Engineer: The surface this binder covers is mostly beta strand, with hydrophobic side chains bordered by charges and loops. It belongs to a ChsH2 rubredoxin-like zinc ribbon domain-containing protein from Nitrosotenuis.

The target sequence is: MRFEDELKKGSFIVGRCPKCHITVWPPSDFCTKCFEKLEYSPITQPGVLIEWSSKEGKVFGIVEFEQTVRVIGALAGSPSFNVGQKMIIQECGYENSPIFLFYPDSS

The starting minibinder, 79 residues long, is: QSSFFDAFLDYFEHFFPGEDADEIIEVLKQVKKVKNKEEAEQLKKQFKKLLKEFGIHNEYLELMFEHFIDKVLKEKEKQ

This is the structural model for those sequences.
Amino acid sequence: MRFEDELKKGSFIVGRCPKCHITVWPPSDFCTKCFEKLEYSPITQPGVLIEWSSKEGKVFGIVEFEQTVRVIGALAGSPSFNVGQKMIIQECGYENSPIFLFYPDSS
Amino acid sequence: QSSFFDAFLDYFEHFFPGEDADEIIEVLKQVKKVKNKEEAEQLKKQFKKLLKEFGIHNEYLELMFEHFIDKVLKEKEKQ
């Protein structure tokens, strides 16, 4: 599927409905609400850290993009994290599942 | 708690349709029923085994699952 190839290239692609303005992940061909053809485009805005934890030196959590898309991955680029802070995708990939590395949005 | 759990379930339903995802989803649903640490460790082992069977080498999925189980146990200790 196309979004898996884009993740391998470092691009996090979502579906966007031009009529309903909802964001769909994983992207489908058509909007589930109004059946308009979805437009595919990369996430460009920071996400919000919903939850995080650490174990054995590894830091991980859930980041929510565009108020609807929640993805799981590693956290890095800071000594500490706070729920609600803005996060960006530093790296992503796909190896039988999506892979994400999130850094704080330092802008 | 349920929004975190639901997001995790949706992840597996979207990426592993059909019977393959059913086994993972069943393990995730059993997390809500976990009563003690021994049951939690059994579910953690089952989840890890299923990920290996599907060829998934994403340790952060395992860590997140373990985190969720630990939260469920803590909530039950308050009751």

How do they meet?

Analyst: Binder helices 1 and 4 cover the target's Phe60, Ile62 and Ile72, while a binder loop reaches target Asn96. Every structure and binding verdict here comes from computation, not experiment. Each step makes replacements in the template, the best design so far.

Engineer: What does F8L do in helix 1?

Analyst: It is superior by the score and becomes the template. Binder Phe8 rests against target Ile72, which the smaller leucine only grazes. Binder Ser3 and Phe4 gain contacts with target Glu51 and Trp52, respectively, so the benefit may come from the helix settling differently.

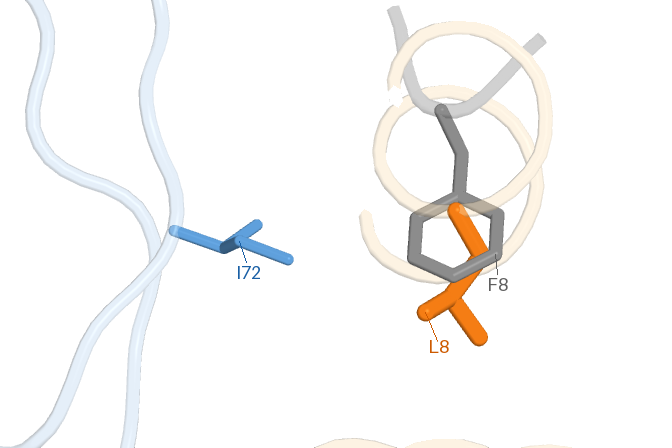
F8L beside target Ile72, with the old side chain gray, the new one orange and target residues blue. Throughout, dashed lines are the polar contacts of just the one model drawn; the description keeps to bonds found in a majority of the models.

Engineer: And F15H, farther along that helix?

Analyst: Predicted binding is weaker, so the template stays. Both rings lie against target Phe3, Trp25, Pro26 and Pro98. A few contacts shift elsewhere, but those at this position don't explain the loss.

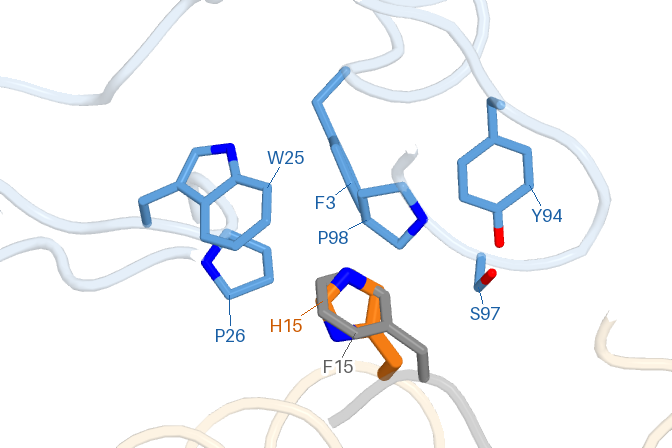
F15H among target Phe3, Trp25, Pro26 and Pro98.

Engineer: What about G55Q, in the loop before helix 4?

Analyst: The score is about level, and glycine stays. Either residue makes a backbone hydrogen bond to target Asn96, and the glutamine side chain adds no contact.

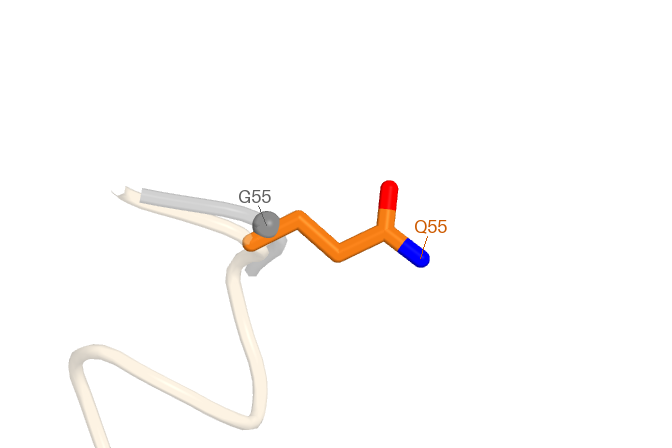
G55Q, with no target residue near enough to draw.

Engineer: How does Y60P fare in helix 4?

Analyst: Predicted binding is essentially unchanged, and the template keeps tyrosine. Its ring touches target Lys58, Phe60 and Ala74, whereas proline sits against Gly73 and Ala74. The large aromatic side chain appears dispensable.

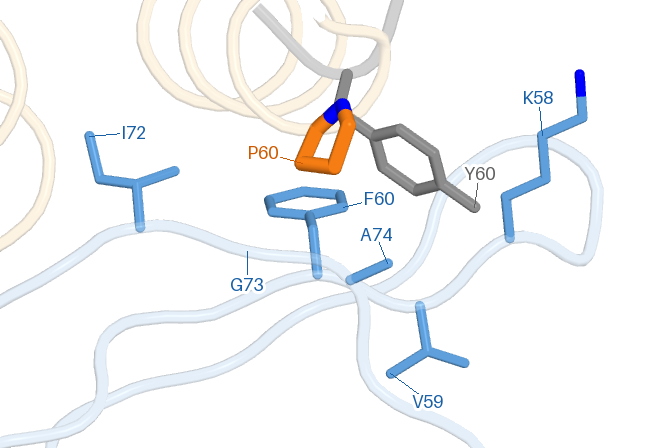
Y60P near target Lys58, Phe60, Gly73 and Ala74.

Engineer: Suppose the step is S3P+Y11H+Y60P.

Analyst: That design is predicted to bind more tightly, and all three replacements carry forward. Binder Pro3 still touches target Glu51 but lacks serine's hydrogen bonds. Binder His11 only skims target Ile72, Ser97 and Pro98, losing tyrosine's hydrogen bond to Ser97, while Pro60 again meets target Gly73 and Ala74. The backbone of binder Phe54 gains a hydrogen bond to target Asn96. Proline often suits the start of a helix, but no single replacement can take the credit.

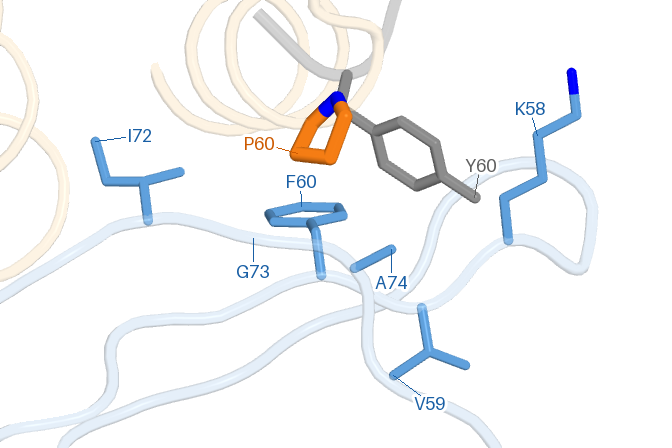
Y60P, from the combined step, near target Phe60, Gly73 and Ala74.

Engineer: What comes of F15K+E59M+E66R?

Analyst: It is less likely to bind, by the model, and is set aside. Binder Lys15 leaves the hydrophobic patch around target Trp25. Binder Met59 still touches target Lys58 but cannot keep the salt bridge, and Arg66 loses glutamate's contact with target Lys55. Added positive charge plausibly suits neither the patch nor those lysines.

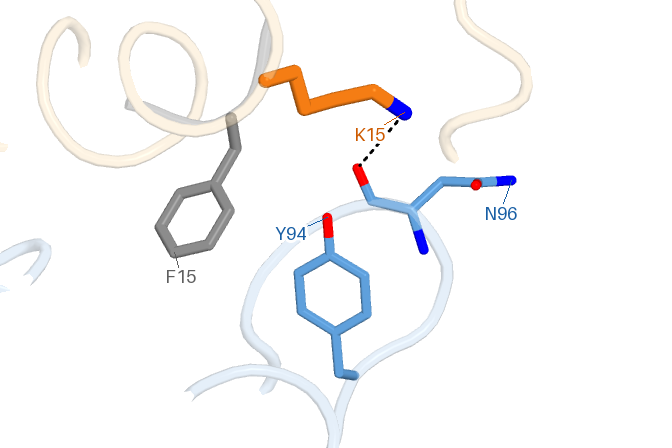
F15K near target Tyr94 and Asn96, with the old binder laid onto the new pose.

Engineer: And A7S+E59N+H67K?

Analyst: Predicted binding is far weaker, so none is kept. The binder adopts a different pose, with Ser7 hydrogen bonding to the backbone of target Pro98 instead of sitting, as alanine does, against Ile62 and Ile72. Binder Asn59 loses the salt bridge to target Lys58, and Lys67 loses histidine's hold on target Ser53 and Phe60. Any of these could drive the shift.

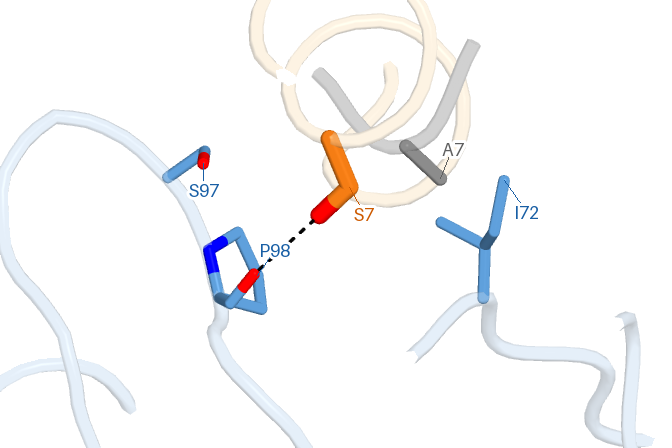
A7S near target Ile72, Ser97 and Pro98, with the old binder laid onto the new pose.

Engineer: Where does F4H+F54M+N58H land?

Analyst: It is inferior by the score and is dropped. Binder Phe4 spans target Glu51, Trp52, Ser53, Phe60 and Ile62, but histidine reaches only Glu51. Binder Met54 loses the backbone bond to target Asn96. Binder His58 keeps the bond to target Pro98, loses that to Ser97 and touches Ile72. Reduced hydrophobic coverage is a plausible cause, though not an isolated one.

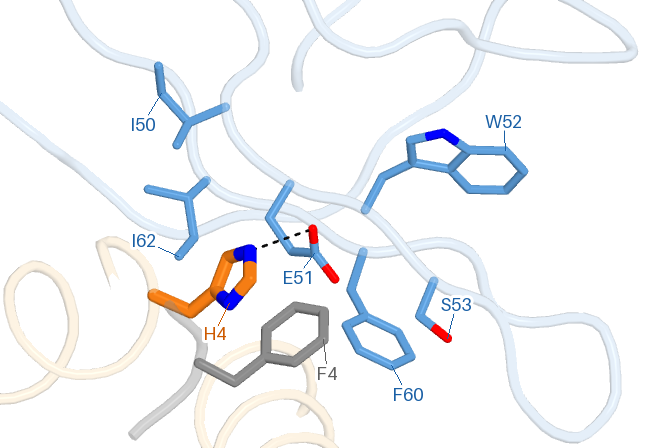
F4H beside target Glu51, Trp52, Phe60 and Ile62.

Engineer: What does L61I do in helix 4?

Analyst: It scores about the same, and leucine remains. Both isomers lean on target Ile72, which seems to accept either branching pattern.

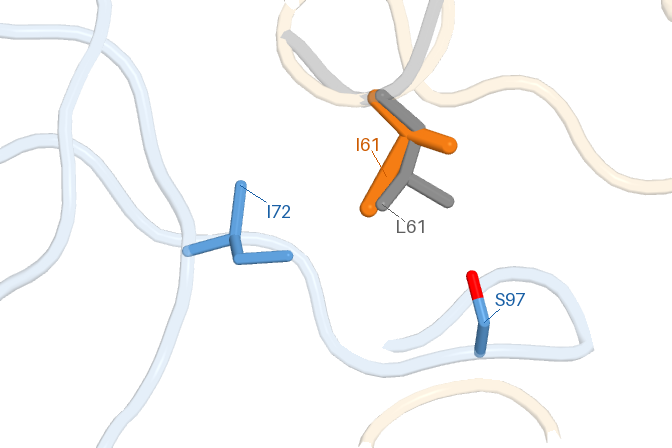
L61I near target Ile72 and Ser97.

Engineer: And I56K, back in the loop?

Analyst: It is expected to hurt, so isoleucine stays. Lysine retains contact with target Asn96 and adds a hydrogen bond to its backbone, but binder Phe4 loses target Trp52 and Phe60. The local gain may not repay the looser fit of helix 1.

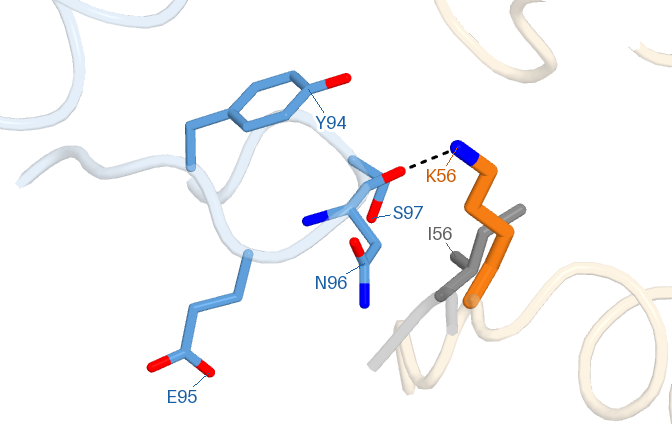
I56K beside target Tyr94, Glu95, Asn96 and Ser97.

Engineer: How about A7L in helix 1?

Analyst: It is predicted to bind more weakly and isn't kept. Alanine fits against target Ile62 and Ile72, while leucine meets Arg70 and Ile72. Binder Phe4 again loses target Trp52 and Phe60, suggesting that the added bulk displaces the helix.

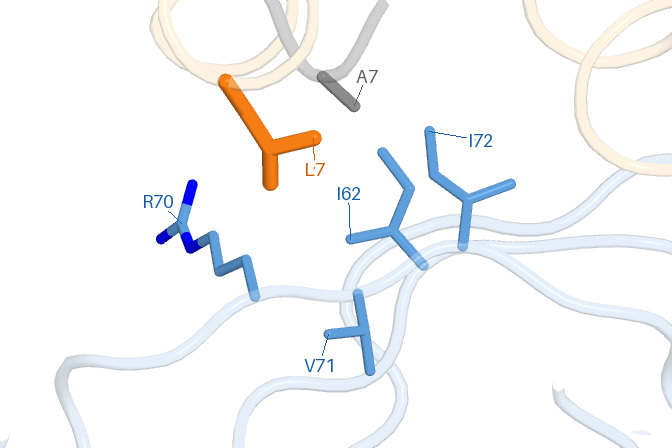
A7L near target Ile62, Arg70 and Ile72.

Engineer: What does F15H do on the current template?

Analyst: Predicted binding is stronger, and this becomes the template. Histidine preserves the contacts with target Phe3, Trp25, Pro26 and Pro98, and binder Pro17 now touches target Asn96. The same replacement scores lower without S3P+Y11H+Y60P, so its value depends on the surrounding sequence, for reasons the contacts leave unclear.

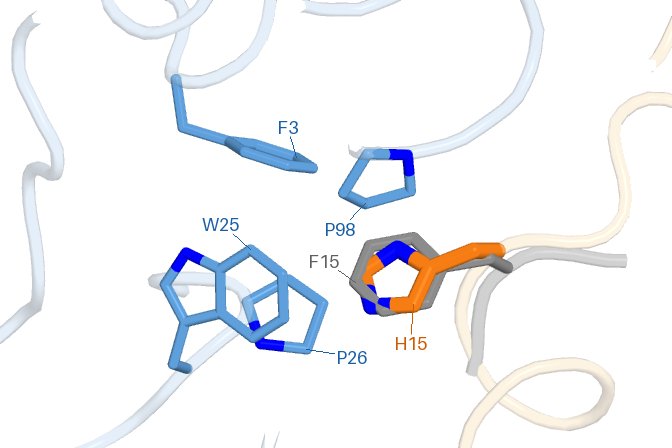
F15H against target Phe3, Trp25, Pro26 and Pro98.

Engineer: What happens with F12L+M64A+E75R?

Analyst: It is far inferior by the score and is discarded. Binder positions 12 and 75 have no lasting target contact before or after. Binder Met64 covers target Phe60, Gly61, Ile62 and Ile72, whereas alanine reaches only Phe60 and Ile72. Binder His15 also loses target Phe3 and Trp25. An underfilled hydrophobic center is a reasonable suspect, although the other replacements could disturb the binder's fold.

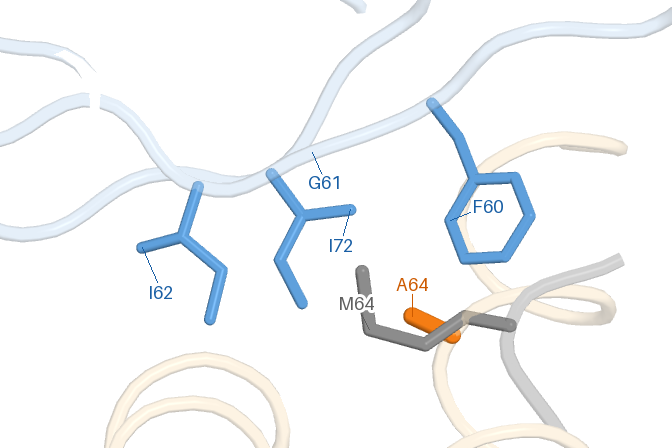
M64A over target Phe60, Gly61, Ile62 and Ile72.

Engineer: And A7F?

Analyst: It is much less likely to bind, by the model, so alanine stays. The ring adds target Arg70 and Val71 to alanine's contacts, but binder Leu61 loses target Ile72, and binder Met64 loses target Gly61. As with leucine, a larger side chain seems to crowd its neighbors out of place.

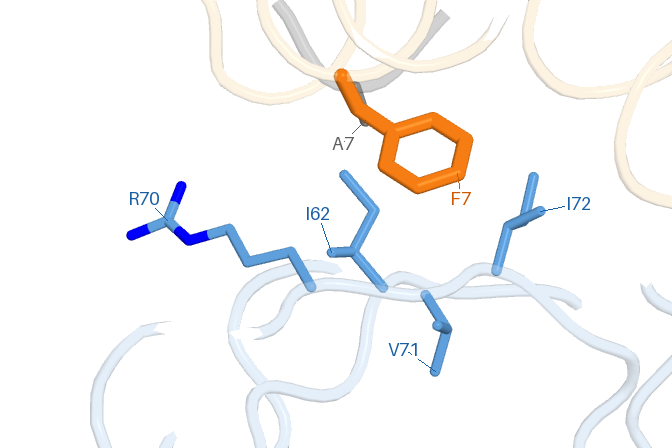
A7F beside target Ile62, Arg70, Val71 and Ile72.

Engineer: What about L51M in helix 3?

Analyst: The prediction hardly moves, and the template is unchanged. Neither side chain engages the target consistently, which fits a neutral swap of similar hydrophobic residues.

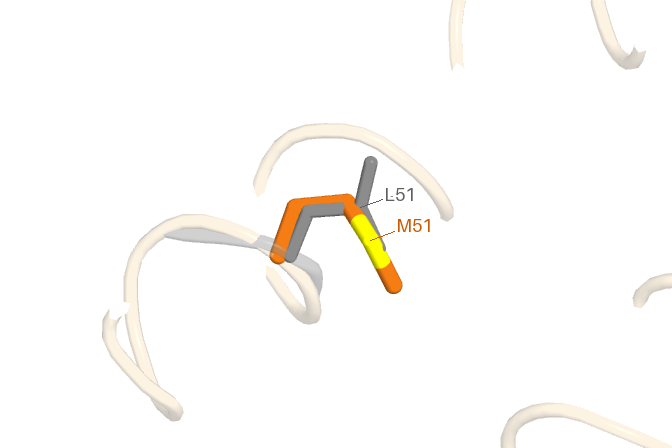
L51M, with no target residue near enough to draw.

Engineer: How does N36T+G55K+P60Y fare?

Analyst: It is predicted to bind far more weakly and is dropped. Binder position 36 stays off the interface, Lys55 keeps the backbone bond to target Asn96, and Tyr60 trades target Gly73 for Lys58 and Phe60. Binder Ala7, Asn58 and Met64 lose target Ile72, Ser97 and Gly61, respectively. Tyrosine's bulk or the loss of a flexible glycine might unsettle the fit, but their effects can't be separated.

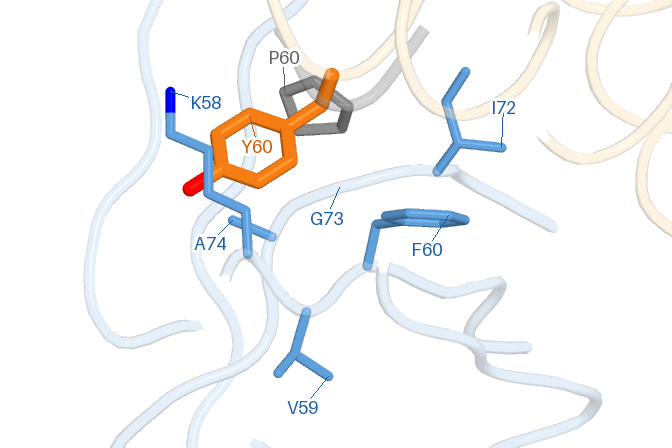
P60Y near target Lys58, Phe60, Gly73 and Ala74.

Engineer: Which design is best overall?

Analyst: The one carrying S3P+F8L+Y11H+F15H+Y60P. It is far superior to the start by the score, and its interface is predicted with confidence.

Its sequence is: QSPFFDALLDHFEHHFPGEDADEIIEVLKQVKKVKNKEEAEQLKKQFKKLLKEFGIHNEPLELMFEHFIDKVLKEKEKQ

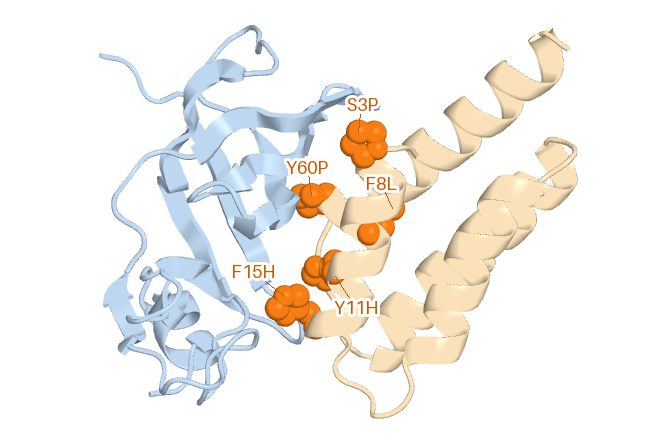
The final complex, with the target pale blue, the binder pale orange and side chains that differ from the start as orange spheres.

Engineer: So what does this target want from a binder?

Analyst: The predictions favor hydrophobic cover over target Phe60, Ile62 and Ile72, supplied by binder Phe4, Met64, leucine or isoleucine at 61, and a small Ala7. They prefer leucine to phenylalanine at binder position 8, and favor Pro3, His11 and Pro60 as a set. With that set present, histidine is the preferred ring at 15, facing target Trp25 and Pro26.

Around the edge, the favored design pairs binder Glu59 with target Lys58, and binder Asp70 with target Lys55. Its His67 hydrogen bonds to target Ser53, and its Phe54, Gly55 and Asn58 bond along target Asn96 to Pro98.

The predictions argue against bulk at binder position 7 and lysine at 56. Less directly, since the evidence comes from combined replacements, they discourage shrinking Met64, making position 4 polar, or adding positive charge at 15, 66 or 67.